Substitutions in a nanobody against an ant Gp-9-like protein

A phenylalanine on a helix near the target's N terminus marked the modelled binding site, with leucines and methionines nearby and several charged side chains among them. The target was pheromone-binding protein Gp-9-like isoform X1 from Wasmannia auropunctata, and the binder was a 125-residue nanobody. All structures and outcomes here were computed, and none was tested by experiment.

Target sequence: MSKTDVQICFNKTNVNLTDLMMMDQLVNDEVQTASINNSALKVSCLFACLLQKKGLMVGTNINVERMKEEMDNKSHLNTKDIAVRNNILDICIDRVKSKTNECDVILKLVLCVIAETKRYHKSIIR

Starting nanobody: QVQLVESGGGVVQPGRSLRLSCAASGSDVYIIIEGWYRQAPGKQRELVASIVTSNGRTNYADSVKGRFTISRDNSKNTMYLQMNSLKPEDTAVYYCYAYVVHLDYPGPGMIPSYWGQGTQVTVSS

Predicted starting complex, target first:
């Protein structure tokens, strides 16, 4: 994926600073409601565009096995944490089915991953 | 990993100028938005200025409009904050931040933000 690919995706989706800050709040557990809003959808469109430029998404289909492999090559996680991440991805990919567009698929995926990650962390605290 | 290193802070008299720099380092990254926060003792962080790297669009807090100018040297991966007509109220720790795309990392949630360690700006007589 090139710098030019990123520029195309960023300009196409019109993502701004507020959109990115809202996504950070959602990911960092600063907003507990799993509400779908315009900012989360715009950032999800950006993610979809980037995955398509990398060849990891074709239409609404995500190559989850190749995604796991590329993430594993860059991971600093131990074997157990890699297995947990990959299991959450499998669960969430299976749950997200959309025939409407790639932005909605990615939005549902991101929300699912956030929810399943929180659920896992709660399970090891108790 | 991305590192952001601020420089250019110091102690100055009211009405003087300072120029802050933020040097970004990291392999296989593209910075999409970069900017400055500041935090005075006992106060919440305040957005000061931001710049979109692809088109140079800027945004400023009302408290600094007309006095501060954000700019970027894309060839050096370095951002600047020119601070003119400094006031005592500008006294704070200034942090640079960046939203980046890791060109070699494909997962969802792919636009992490990074923060510098901060540089102190003190405006006093």
């Amino acid at each position: 994926m090139s710098k030019t690919d990123v520029q195309i995706c960023f300009n196409k989706t019109n993502v701004n600073l507020t959109d990115l800050m809202m996504m950070d709040q959602l990911v960092n557990d600063e907003v507990q409601t799993a509400s779908i809003n315009n900012s989360a959808l715009k950032v999800s469109c950006l993610f979809a565009c980037l995955l398509q430029k990398k060849g990891l998404m074709v239409g609404t289909n995500i190559n989850v096995e190749r995604m796991k492999e590329e993430m594993d090559n860059k991971s600093h996680l131990n074997t157990k944490d890699i297995a947990v991440r990959n299991n959450i991805l499998d669960i969430c990919i299976d749950r997200v089915k959309s025939k409407t567009n790639e932005c909605d698929v990615i939005l549902k995926l991101v929300l699912c991953v956030i929810a399943e990650t929180k659920r896992y962390h709660k399970s090891i605290i108790r | 990993q991305v590192q952001l290193v601020e420089s250019g802070g110091g102690v100055v008299q009211p009405g003087r100028s300072l120029r802050l720099s933020c040097a970004a380092s990291g392999s296989d990254v593209y910075i999409i938005i970069e900017g400055w926060y500041r935090q005075a003792p006992g106060k919440q962080r305040e957005l000061v200025a931001s710049i979109v790297t692809s088109n140079g669009r800027t945004n400023y807090a009302d408290s600094v409009k007309g006095r501060f100018t954000i700019s970027r040297d894309n060839s050096k991966n370095t951002m600047y904050l020119q601070m003119n007509s400094l006031k005592p109220e500008d006294t704070a720790v200034y942090y640079c931040y960046a939203y980046v795309v890791h060109l070699d990392y494909p997962g969802p949630g792919m636009i992490p933000s990074y923060w510098g360690q901060g540089t102190q700006v003190t405006v006093s007589s």

Numbering ran sequentially along each chain, without an antibody scheme. Each trial began from the working design, the best one so far, and its substitutions were kept only if predicted binding improved.

Carrying tyrosine 30 to threonine and glycine 107 to methionine, the binder formed a far weaker predicted interaction than the starting design. Tyr30 in CDR1 had lain against target Lys3, Val6 and Gln7, hydrogen bonding to Gln7, while Gly107 in CDR3 grazed target Met67 and Met71. Threonine may have lacked the ring's reach, but the variant could not be placed reliably, leaving the cause uncertain.

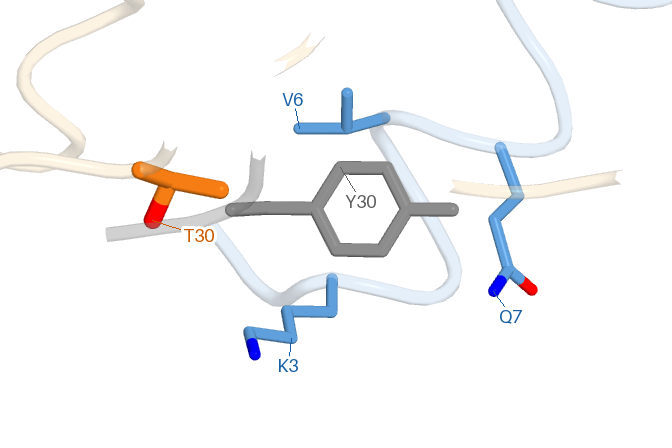
Tyrosine 30 to threonine beside target Lys3, Val6 and Gln7, with the old side chain gray, the new one orange and target residues blue. In every panel, a dashed line is a polar contact in that particular model; the description keeps to bonds found in a majority of the models.

Introduced together, isoleucine 32 to leucine and proline 106 to valine left predicted affinity about the same. Leu32 in CDR1 preserved the contact with target Phe10. In CDR3, Val106 kept target Leu56 but exchanged Glu70 and Met71 for Leu51 and Lys54, apparently an even trade. Neither substitution was kept.

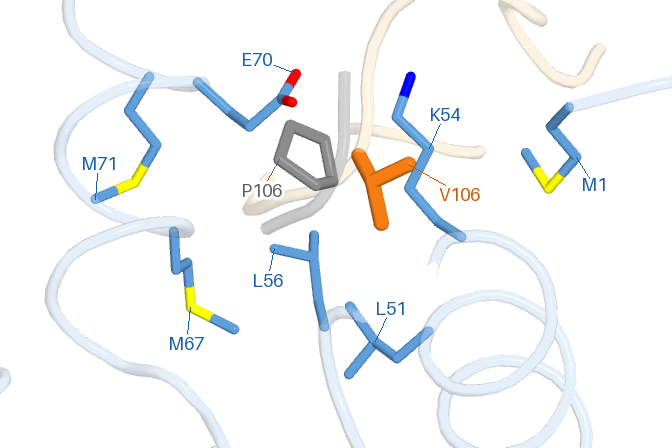
Proline 106 to valine near target Leu51, Lys54, Leu56, Glu70 and Met71.

The next trial paired tyrosine 97 to serine with isoleucine 111 to tyrosine, which greatly worsened predicted binding. Tyr97 had rested on target Leu17, and Ile111 on target Leu20, Leu46 and Phe47. Neither CDR3 replacement held a lasting contact. Serine was probably too short, and tyrosine perhaps too bulky or polar for that hydrophobic patch.

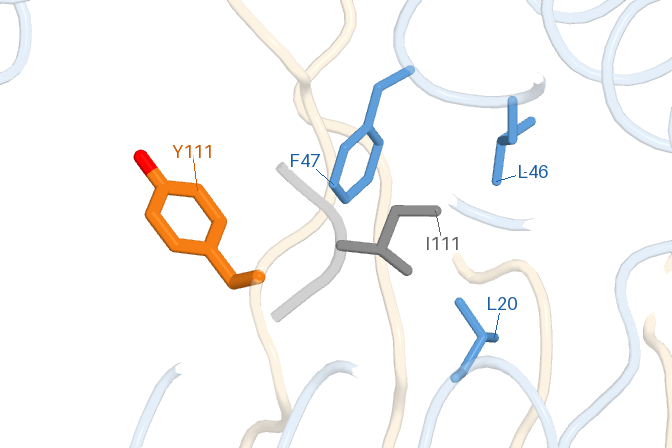
Isoleucine 111 to tyrosine near target Leu20, Leu46 and Phe47.

The binder with isoleucine 32 to lysine and proline 106 to isoleucine was predicted to underperform the working design. Lys32 still met target Phe10, and Ile106 spread across target Leu50, Leu51, Lys54, Leu56 and Glu70. The contacts did not explain the decline, though sheltering a charge beside Phe10 may have been costly.

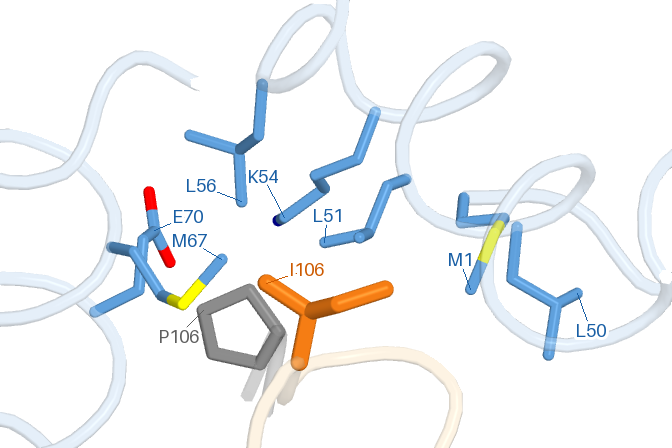
Proline 106 to isoleucine near target Leu50, Leu51, Lys54, Leu56 and Glu70.

With isoleucine 111 to leucine and serine 113 to tyrosine, modelled binding got worse. Leu111 retained target Leu20 and Phe47 but lost Leu46, and Tyr113 only brushed target Asp24, to which the serine had hydrogen bonded. Either loss could have mattered.

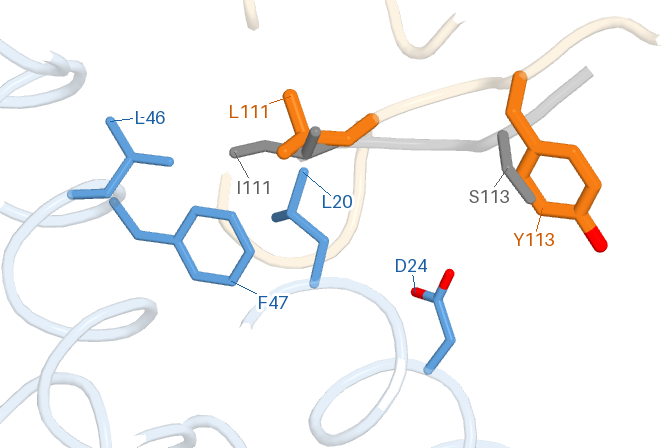
Isoleucine 111 to leucine and serine 113 to tyrosine near target Leu20, Asp24, Leu46 and Phe47.

In the variant with valine 29 to phenylalanine, isoleucine 32 to leucine and serine 54 to glutamine, the binder's predicted hold was stronger. Gln54 in CDR2 kept the hydrogen bond to target Asn11 and, being longer, also leaned on Gln7, a plausible source of the gain. Position 29 still only skimmed target Lys3, and position 32 stayed on target Phe10. Elsewhere, binder Met110 gained contact with target Phe47. All three substitutions entered the working design.

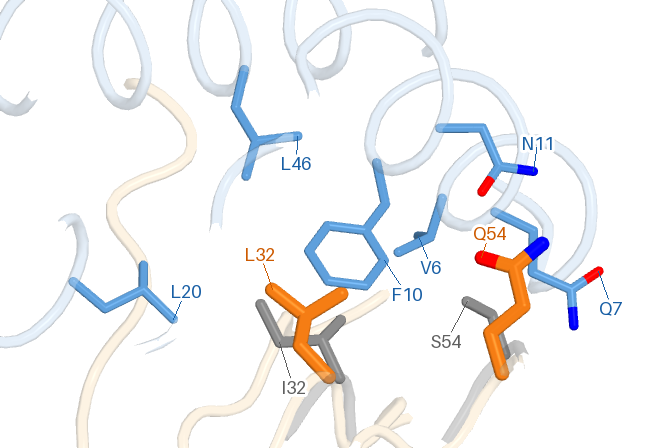
Isoleucine 32 to leucine and serine 54 to glutamine near target Gln7, Phe10 and Asn11.

Carrying leucine 32 to phenylalanine and glycine 107 to alanine, the binder formed a far weaker computed interaction than the working design. Phe32 reached target Leu20 as well as Phe10, but binder Ile33 and Val52 both came off Phe10, suggesting that the ring crowded its neighbours. Ala107 made no consistent contact.

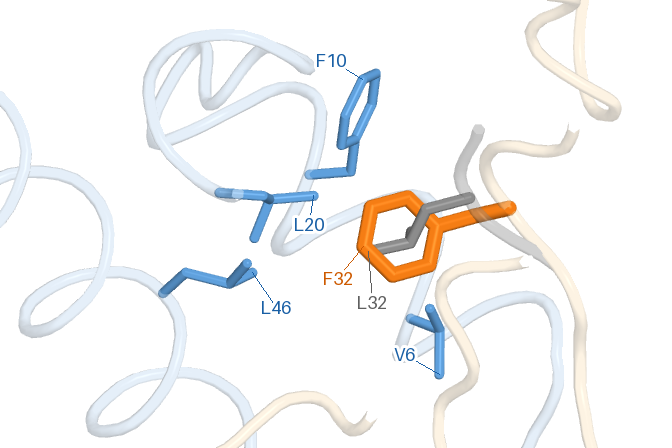
Leucine 32 to phenylalanine near target Val6, Phe10, Leu20 and Leu46.

Introduced together, leucine 103 to isoleucine, proline 106 to lysine and serine 113 to glycine severely compromised predicted affinity. Ile103 stayed against target Lys3. Pro106 had nestled against target Glu70, Met71 and Lys74, whereas lysine merely grazed Glu70 and Asn73, perhaps repelled by Lys74. Gly113 also gave up a faint contact with target Asp24.

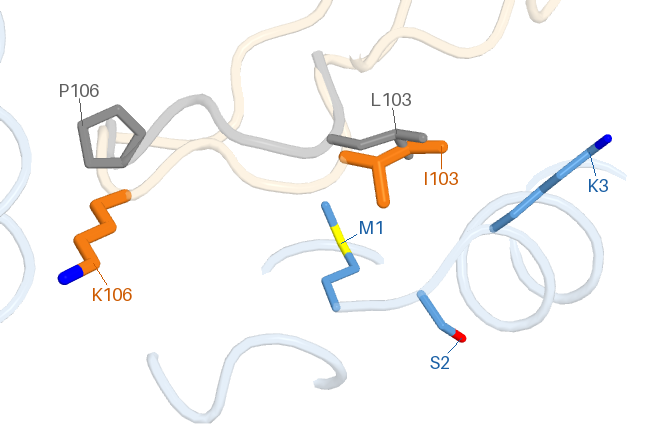
Proline 106 to lysine and leucine 103 to isoleucine with target Met1, Ser2 and Lys3, the old binder overlaid on the new pose.

Another trial combined serine 50 to tyrosine with tyrosine 99 to glutamate, which sharply worsened predicted binding. Tyr50 in CDR2 made fuller contact with target Leu17. However, Tyr99 in CDR3 had covered target Leu17, Leu20 and Met21 and hydrogen bonded to Asp24. Glutamate kept only Leu20 and brought a negative charge close to Asp24, probably turning attraction into repulsion.

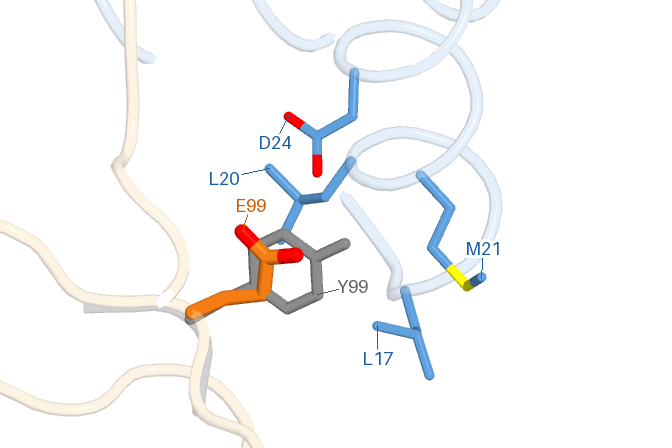
Tyrosine 99 to glutamate near target Leu17, Leu20, Met21 and Asp24.

The binder with methionine 110 to leucine and proline 112 to alanine was predicted to outbind the working design. Met110 in CDR3 had touched target Val27 and Phe47, while Leu110 settled against Phe47, Leu50 and Leu51. Binder Ile111 also gained target Leu50. The branched leucine may have fitted this hydrophobic surface better. Position 112 had no stable contact before or after, so any contribution was likely indirect. Both substitutions were kept.

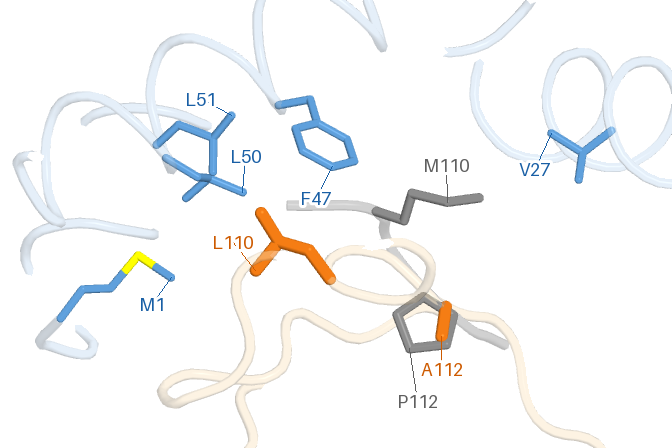
Methionine 110 to leucine and proline 112 to alanine with target Val27, Phe47, Leu50 and Leu51.

With serine 50 to threonine, leucine 103 to isoleucine and leucine 110 to tyrosine, modelled binding got far worse. Thr50 pressed on target Leu17 and Ile103 remained on target Lys3, but Tyr110 lost target Phe47, Leu50 and Leu51. The hydrogen bond from binder Tyr30 to target Gln7 also disappeared. A poorly fitting ring at 110 may have disturbed the wider interface.

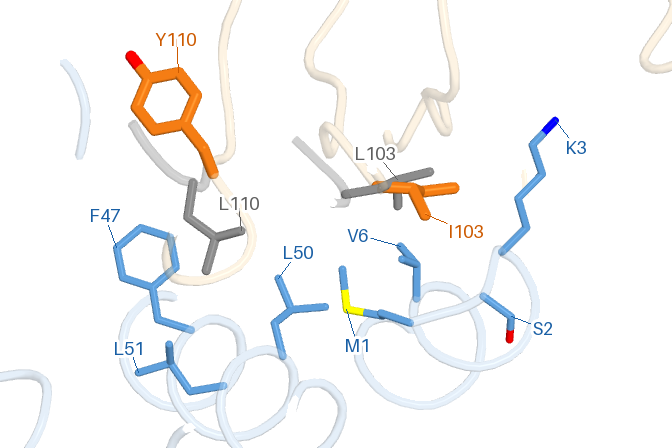
Leucine 103 to isoleucine and leucine 110 to tyrosine with target Lys3, Phe47, Leu50 and Leu51.

Introduced together, leucine 32 to isoleucine and glycine 107 to phenylalanine roughly conserved predicted affinity. Ile32 stayed on target Phe10. Phe107 engaged target Phe47, Met67, Leu109 and Val110, where glycine had made little contact, but neighbouring binder Tyr105 and Pro106 lost contacts, possibly cancelling the gain. Position 107 could thus accommodate a large side chain, although neither substitution was kept.

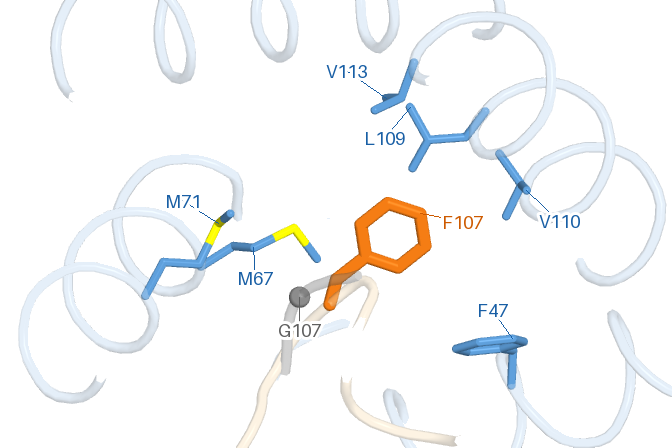
Glycine 107 to phenylalanine near target Phe47, Met67, Leu109 and Val110.

Then came tyrosine 97 to methionine with leucine 103 to glutamate, which worsened predicted binding. Met97 scarcely reached target Leu17, and Glu103 left target Lys3 for Met1 and a backbone hydrogen bond to Lys54. As with the earlier serine, removing the ring from Leu17 may have hurt, though position 97 was never changed alone.

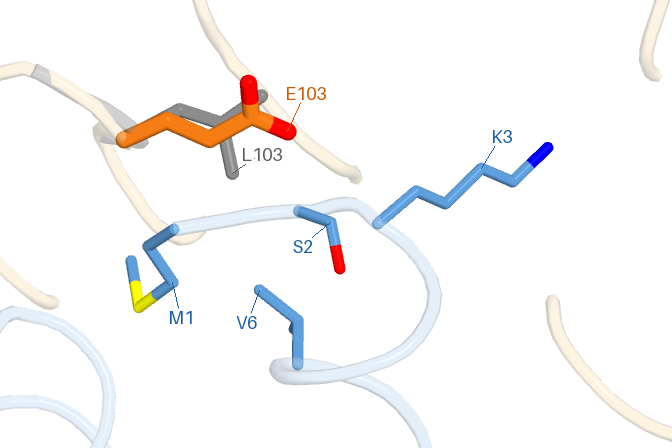
Leucine 103 to glutamate near target Met1, Ser2, Lys3 and Val6.

In the variant with histidine 102 to asparagine and tyrosine 105 to aspartate, the binder's predicted hold was stronger. Position 102 lost only a glancing contact with target Met1. Asp105 traded the tyrosine's packing against target Met71 and Lys74 for a backbone hydrogen bond to target Lys54. A negative charge may have suited these lysines, although Asp105 showed no salt bridge. Both CDR3 substitutions were kept.

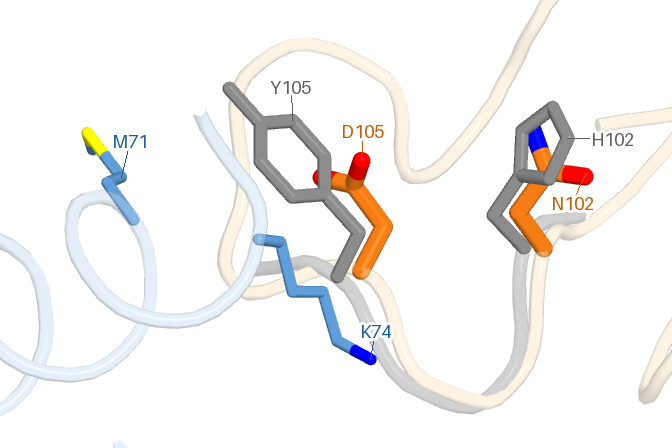
Tyrosine 105 to aspartate and histidine 102 to asparagine with target Met71 and Lys74.

Carrying leucine 103 to phenylalanine and proline 108 to serine, the binder formed a far weaker predicted interaction than the working design. Phe103 exchanged a backbone hydrogen bond to target Lys54 for contacts with Met1, Ser2, Lys3 and Val6. Ser108 left target Met71 and made a backbone hydrogen bond to Lys54. Binder Tyr97 and Tyr99 gained hydrogen bonds, but Asp105 and Ser113 lost theirs and Val101 came off target Leu50, suggesting an unfavorable shift of CDR3.

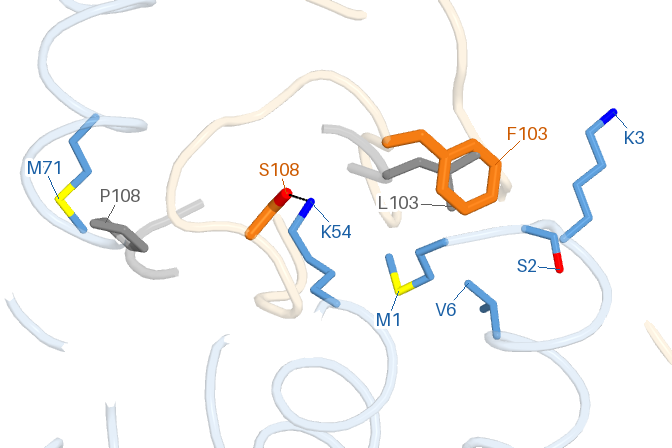
Leucine 103 to phenylalanine and proline 108 to serine with target Met1, Lys3, Val6, Lys54 and Met71.

The best design overall carried valine 29 to phenylalanine, isoleucine 32 to leucine, serine 54 to glutamine, histidine 102 to asparagine, tyrosine 105 to aspartate, methionine 110 to leucine and proline 112 to alanine. It was predicted to bind far better than the start, with a confidently modelled interface.

Final nanobody: QVQLVESGGGVVQPGRSLRLSCAASGSDFYILIEGWYRQAPGKQRELVASIVTQNGRTNYADSVKGRFTISRDNSKNTMYLQMNSLKPEDTAVYYCYAYVVNLDDPGPGLIASYWGQGTQVTVSS

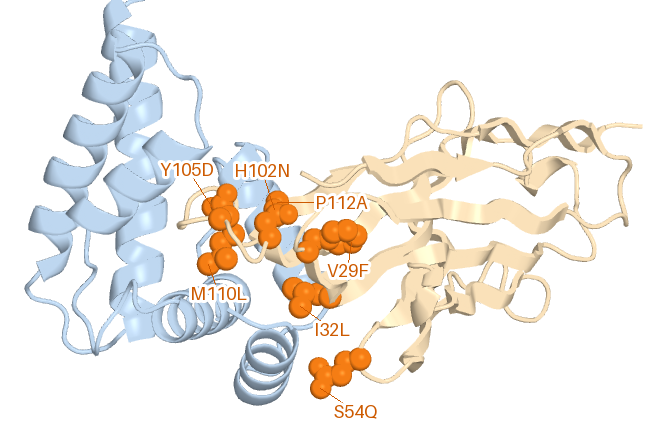
The final complex, with the target pale blue, the binder pale orange and side chains differing from the start as orange spheres.

Because substitutions always came in groups, preferences at single positions remained inferences. The predictions favored aliphatic side chains around the target's phenylalanines: leucine or isoleucine at binder position 32, with Ile33 and Val52, against target Phe10, and binder Leu110 and Ile111 against target Phe47 and its neighbouring leucines. They favored tyrosines at binder positions 30, 97 and 99, lying over target Gln7, Leu17 and the stretch from Leu17 to Asp24, respectively. The favored polar contacts joined binder Gln54 to target Asn11, binder Tyr99 and Ser113 to target Asp24, and binder Asp104 to target Lys74 in a salt bridge, with backbone hydrogen bonds from binder Leu103 and Asp105 to target Lys54. The predictions argued against aromatic rings at binder positions 32, 110 and 111, lysine at 32 or 106, replacing Leu103, and an acidic side chain facing target Asp24.